The target is the RNA-binding protein KhpA from an Acidobacteriota bacterium.

Target sequence: MSLDGRMRAFLESVVRALVEKPDSARVEVLDGRRATRFLLHVDPEDRGQVIGKEGLTIRALRTLVEISAHRHRRRFEVEIPD

Starting nanobody, numbered sequentially along the chain: QVQLAETGGGLVQPGGARTLSCAASESIVSKYLMGWYRQAPGKPRELVAEIFPSGSTNYGDSLKGRFTISRDNAANTVNLQMNNLAPEDTALYYCNAGRFGERRTLKYWGQGTQVTVSS

The predicted pose of the binder on its target:
């Protein structure tokens, strides 16, 4: 399994554990010129669970993803699309 | 209201191939998360394959390499190519369309098409 695939699976598992509607949660991988983007698709009612109080949860997810990206000489971005 | 119609099911011999097709009643295939799910008797429904509006794809864990999802945006159809079929692939296959909106996630299901792999 590729690094991108492993990261997608990791994020999906975490997001599904955070939300009330896990069956509506999906992580989409977009391969861009500058970065690989991981889009966290969740039910609108679950956006707050993924963001967390004062953004603490989404920042923690971004930190873990950035550490992995740096170790592998990659650039990853994590987004919650509207 | 979105309506989805699956075609292409039927009886297949082991090792065979089959293409399932899903036609949508509205021009949504390029805008929705389109997918194929399956359900065998006594088992939960499971993801087979999905394709995002961007064109990126995702597959169920046990289906790697044998199944391919594709779409034709002009024809408003989504296809599932199935190769090297085995008896354990016998299931009712459903097309699904999902829209992520500002208020809630919306999901639509087809009636399903039966694929039976002879024992």
């Amino acid at each position: 399994m590729s690094l991108d695939g492993r990261m997608r699976a990791f994020l999906e598992s975490v997001v599904r554990a955070l939300v009330e509607k896990p069956d509506s949660a999906r992580v989409e991988v977009l391969d861009g010129r500058r970065a690989t983007r991981f889009l966290l698709h969740v039910d609108p009612e679950d956006r707050g669970q993924v963001i967390g109080k004062e953004g603490l949860t989404i920042r923690a997810l971004r930190t873990l993803v950035e550490i992995s990206a740096h170790r592998h000489r990659r650039r990853f971005e994590v987004e919650i699309p509207d | 209201q979105v309506q989805l119609a699956e075609t292409g099911g039927g009886l297949v011999q082991p090792g065979g191939a089959r293409t399932l097709s899903c036609a949508a009643s509205e021009s949504i295939v390029s805008k929705y998360l389109m997918g194929w799910y399956r359900q065998a008797p006594g088992k939960p429904r499971e993801l087979v394959a999905e394709i995002f509006p961007s064109g990126s794809t995702n597959y169920g864990d046990s289906l790697k390499g044998r199944f391919t999802i594709s779409r034709d945006n002009a024809a408003n159809t989504v296809n599932l190519q199935m190769n090297n079929l085995a008896p354990e692939d016998t299931a009712l296959y459903y097309c699904n369309a999902g829209r992520f909106g500002e208020r809630r996630t919306l999901k639509y299901w087809g009636q399903g098409t039966q694929v039976t792999v002879s024992s």

All structures and changes in binding are computational predictions, not measurements.

## Mutant 1: T105K

The binder edit T105K, in CDR3, ranks lower than the starting parent sequence. Threonine rests against target S24 and hydrogen-bonds to target D43. Lysine stays against S24 and bonds to its backbone, but loses the D43 bond. Binder K107 also loses its hydrogen bond to the target D23 backbone, and these losses may outweigh the gains.

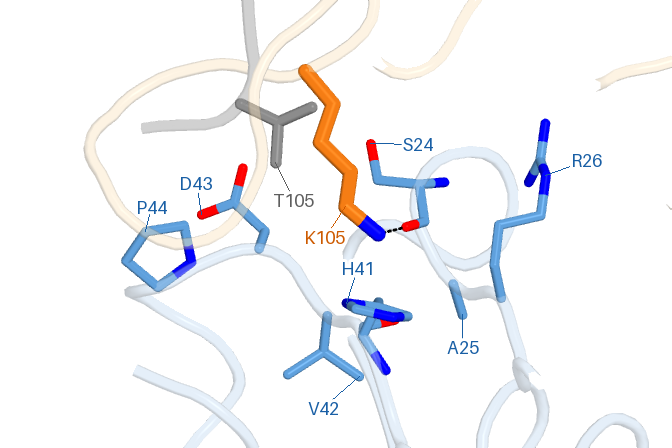
T105K near target S24 and D43, with the old side chain gray, the new one orange and target residues blue. Dashes in these pictures mark polar contacts in a single prediction; a bond that most other predictions lack is treated as absent in the text.

## Mutant 2: G101V

G101V, in CDR3, is disfavored by the calculation. Both residues only graze target P44, and binder F100 gains contact with target D43, so the contacts do not explain the drop. The loop may benefit from glycine's flexibility.

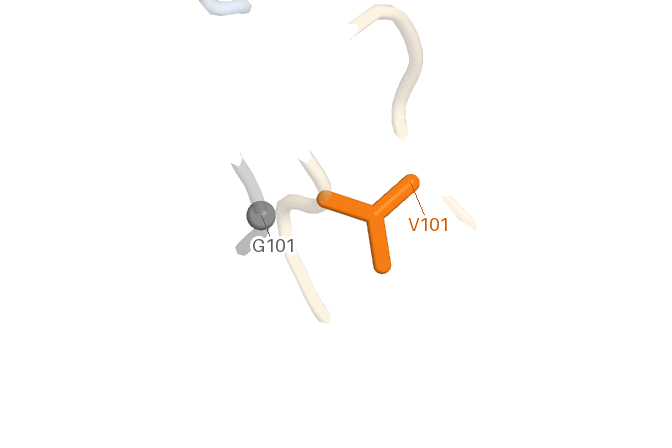
G101V, with no target residue near enough to draw.

## Mutant 3: G101K+T105Y

G101K+T105Y is predicted to bind worse. K101 finds no lasting partner, while Y105 lies against target S24 without threonine's bond to target D43. The bond from binder K107 to target D23 disappears again, though either edit could be responsible.

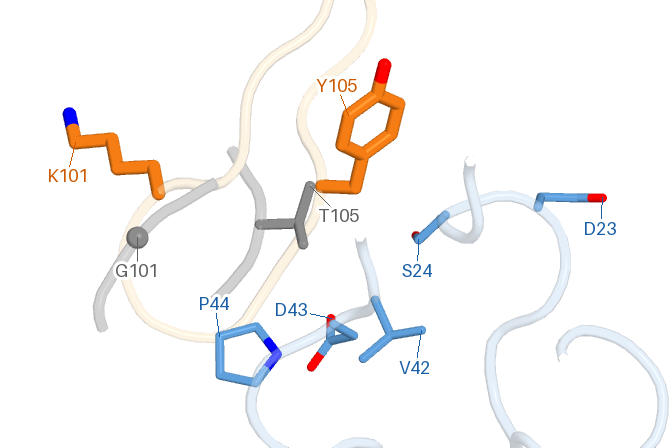
G101K+T105Y near target D23, S24, D43 and P44.

## Mutant 4: G101K+T105G

The predicted effect of G101K+T105G is negative. K101 only brushes target H41, P81 and D82. Glycine gives up threonine's contacts at 105, and binder K107 loses its backbone bond. All three replacements of T105 share the loss of the bonds to target D43 and D23, a plausible common cost.

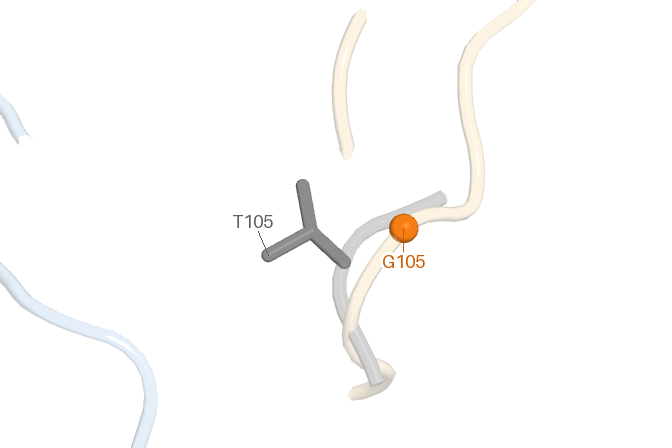
T105G, with the old binder laid onto the new pose and no target residue near enough to draw.

## Mutant 5: R103M+K107F

The CDR3 pair R103M+K107F ranks higher and becomes the parent sequence. Position 103 stays at the rim, near target P44. At 107, a hydrogen bond to the target D23 backbone gives way to an aromatic ring lying against target S24, which may suit this loop better. Elsewhere, binder S56 shifts its hydrogen bond from target E28 to the target V29 backbone, and binder T105 loses its bond to target D43. This comparison alone cannot divide the credit between the edits.

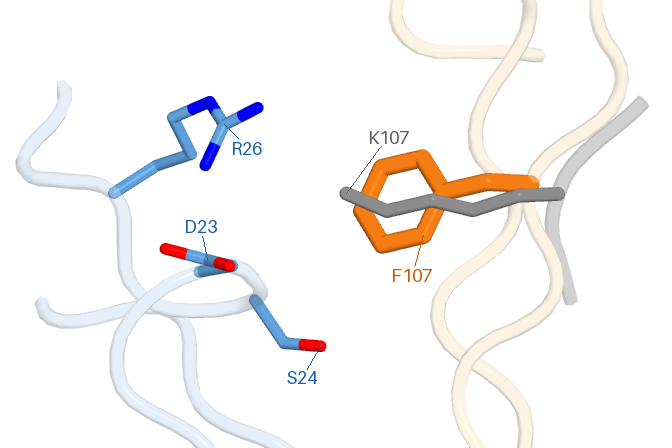
K107F beside target D23, S24 and R26.

## Mutant 6: S56K

S56K, in CDR2, is predicted to be very harmful. Serine fits against a target strand, touching E28 and bonding to the V29 backbone. The mutant yields no reliable model of the complex. Despite the nearby acid, lysine may be too long to replace this short hydroxyl contact.

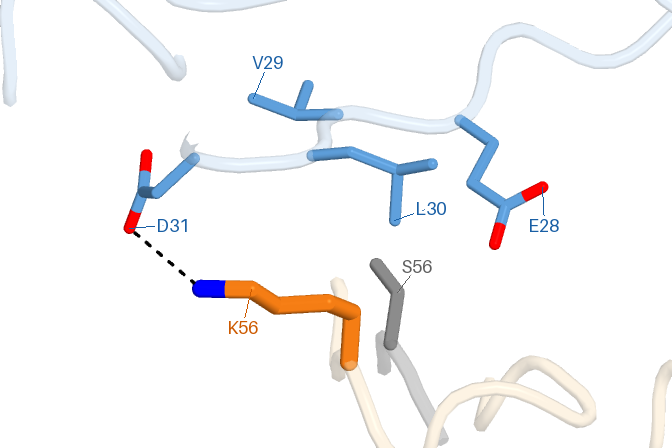
S56K beside target E28, V29, L30 and D31.

## Mutant 7: N58Y+F100S

N58Y+F100S ranks far lower. In the parent sequence, CDR2 residue N58 hydrogen-bonds to R8 on a target helix, and CDR3 residue F100 covers target H41 and V42. The mutant cannot be placed with confidence, and losing either the amide or the ring could be the cause.

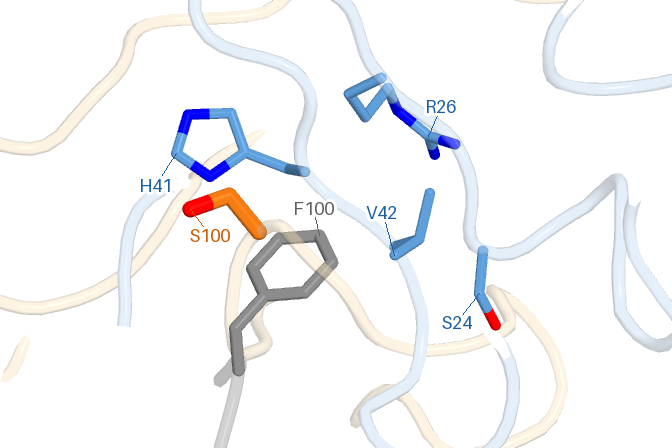
F100S laid onto the earlier design's pose, near target S24, R26, H41 and V42.

## Mutant 8: E102R

E102R, in CDR3, is favored by the calculation and is carried forward. Either side chain only skims target P44, while contact with target S24 passes from binder T105 to F100. The charge reversal may suit the acidic target loop around P44, but no new salt bridge supports that inference.

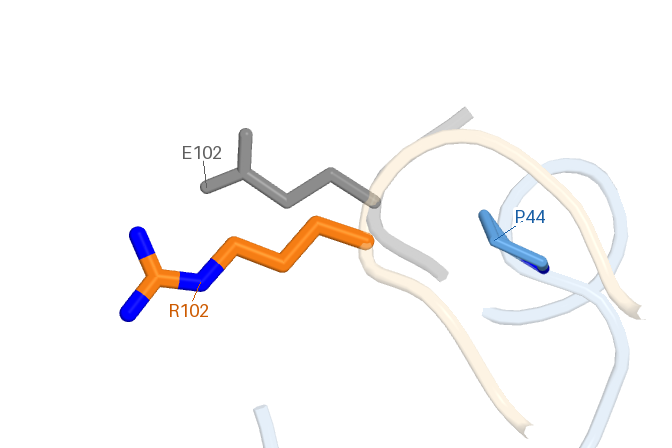
E102R near target P44.

## Mutant 9: F107K

The reversion F107K is predicted to be harmful. Lysine recovers its bond to the target D23 backbone, but gives up packing against target S24 and puts a positive charge near target R26. This isolates a benefit of F107, probably from packing and avoided repulsion.

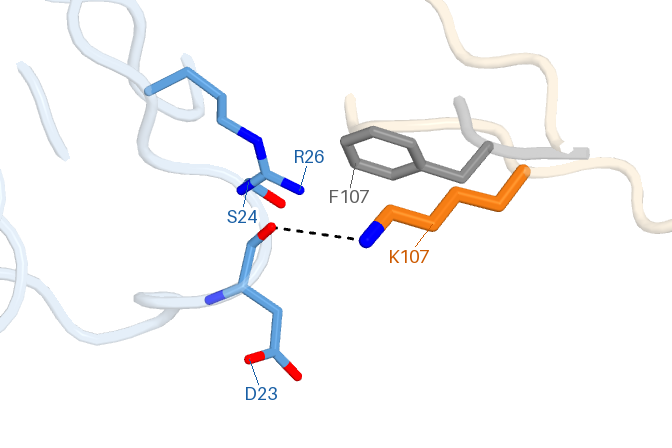
F107K beside target D23, S24 and R26.

## Mutant 10: E50T

E50T, in CDR2, is predicted to bind far worse. Glutamate forms a salt bridge with target R26, which the shorter, neutral threonine cannot reproduce. No dependable binding arrangement emerges, suggesting that this charge pair anchors the interface.

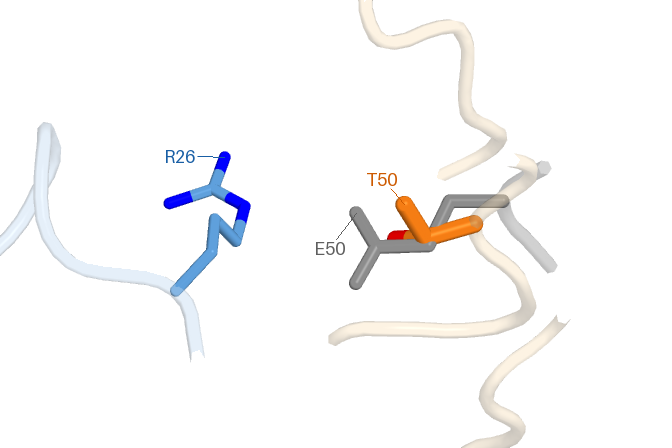
E50T beside target R26.

## Mutant 11: F52N+G101D

F52N+G101D is strongly disfavored by the calculation. In the parent sequence, CDR2 residue F52 spans target R26, E28 and H41, whereas G101 hardly reaches the target. The mutant's placement is uncertain. Losing the broad ring is a plausible cause, but the aspartate may also contribute.

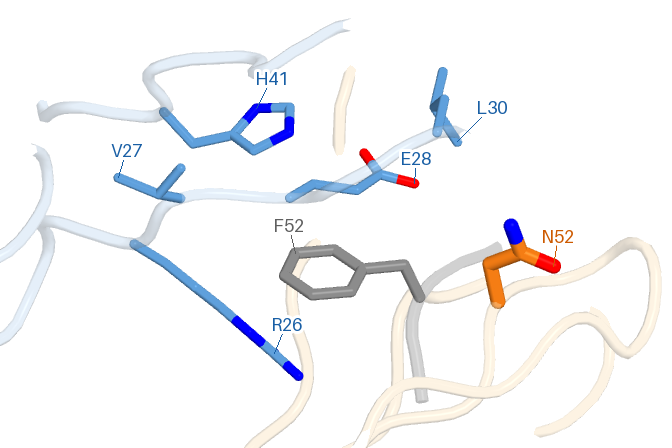
F52N near target R26, E28 and H41.

## Mutant 12: M103I

M103I is predicted to be harmless, ranking about level with the parent sequence, which keeps methionine. Both side chains make only glancing contact with target P44, so the shape of this CDR3 residue seems to matter little.

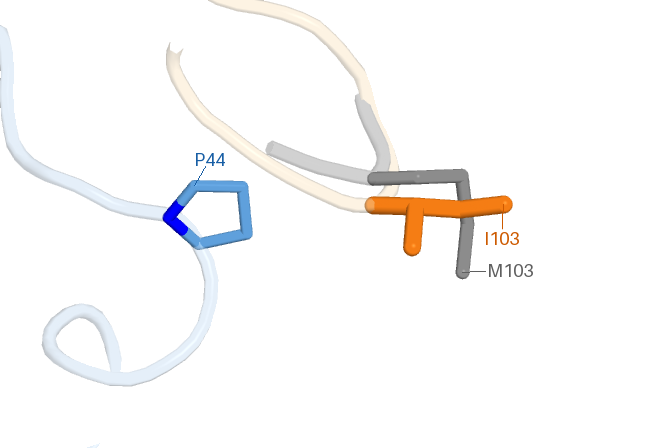
M103I near target P44.

## Mutant 13: F52H+F100H

The predicted effect of F52H+F100H is strongly negative. Both phenylalanines lie against target R26 and H41, and with histidines no trustworthy complex is found. Smaller, more polar rings appear inadequate at one or both positions.

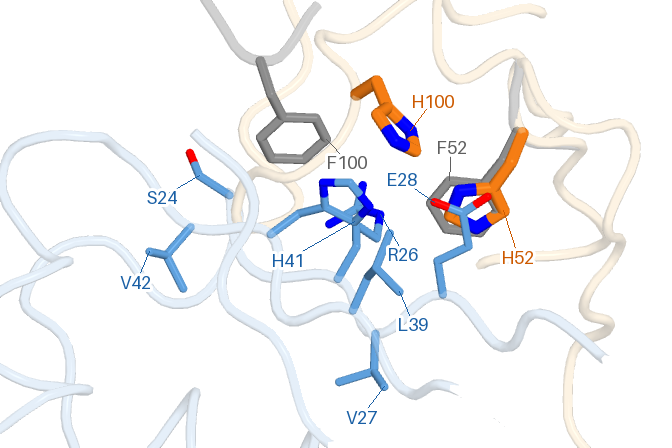
F52H+F100H laid onto the earlier design's pose, near target S24, R26, E28 and H41.

## Mutant 14: F100N

F100N ranks far lower. Phenylalanine covers target S24, R26, H41 and V42, whereas asparagine bonds to the V42 backbone and touches target P44. Binder S56 also moves its bond back from target V29 to E28. The new polar contact apparently cannot make up for the ring's broad packing.

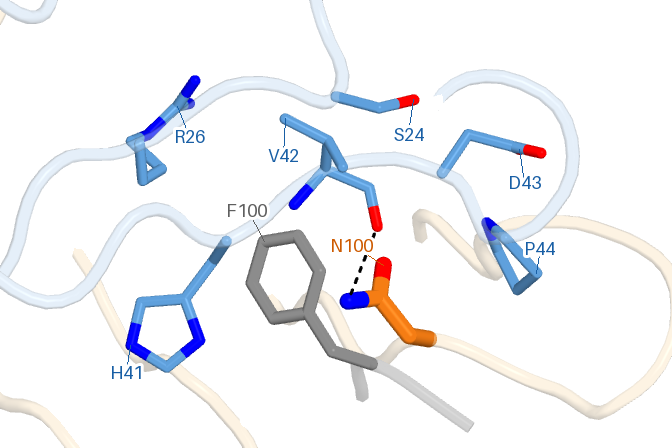
F100N near target S24, R26, H41, V42 and P44.

## Mutant 15: I28P+P53S

I28P+P53S is predicted to be helpful, and both edits join the parent sequence. Neither binder position, 28 in CDR1 or 53 in CDR2, holds a steady contact before or after, so contacts leave the gain unexplained. Adding one proline and removing another may change the loops' preferred shapes.

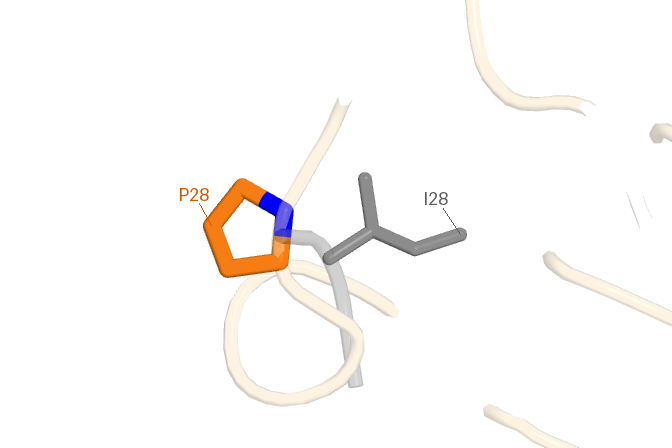
I28P, with no target residue near enough to draw.

## Mutant 16: G98I

G98I, in CDR3, is predicted to bind better and is kept. Glycine has no lasting target contact, while isoleucine just reaches target R26. Binder F100 meanwhile loses contact with target S24 and V42. These changes do not clearly explain the gain, though the branched side chain might steady the loop.

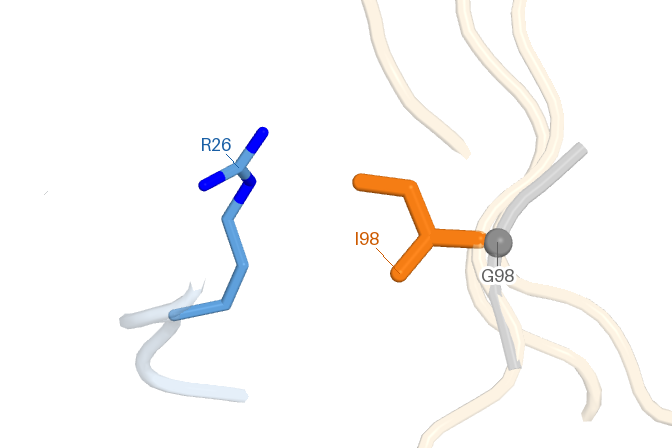
G98I near target R26.

## Final design

The best design carries I28P+P53S+G98I+E102R+R103M+K107F and is predicted to bind far better than the starting nanobody.

Final sequence: QVQLAETGGGLVQPGGARTLSCAASESPVSKYLMGWYRQAPGKPRELVAEIFSSGSTNYGDSLKGRFTISRDNAANTVNLQMNNLAPEDTALYYCNAIRFGRMRTLFYWGQGTQVTVSS

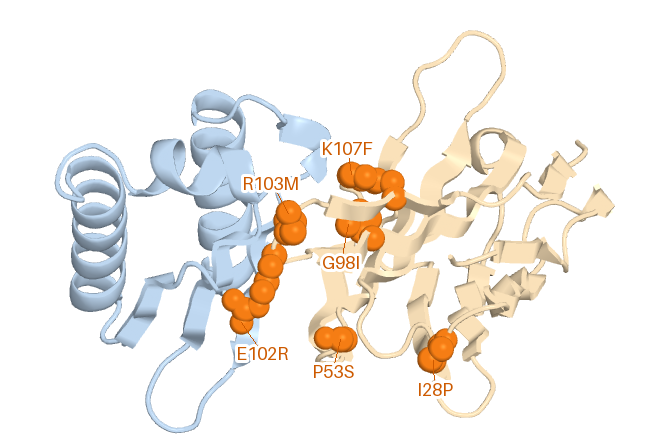
The final complex, with the target pale blue, the binder pale orange and side chains that differ from the start as orange spheres.

## What the predictions favor

The predictions favor a binder built around R26, E28 and H41 on the target's strands. Target R26 takes a salt bridge from binder E50, a hydrogen bond from framework Y37 and packing from L33, F52 and F100. Single edits support an acid at 50 and phenylalanine at 100, while the case for F52 rests on paired edits.

Around this core, small hydroxyl side chains suit the strand: binder S54 bonds to target E28, and binder S56 to the target V29 backbone. Binder N58 offers an amide to target R8, although neither it nor S54 is tested alone. By target S24, the calculation prefers phenylalanine at 107 and threonine at 105, which bonds to target D43 again in the final model. It also favors binder I98, R102 and the pairing of P28 with S53, despite little or no direct contact.

The edits to avoid are those that remove the acid at 50, swap the central phenylalanines for smaller polar residues, or put lysine at 56, 105 or 107. Glycine is also the safer choice at 101, since every mutant that replaces it ranks lower.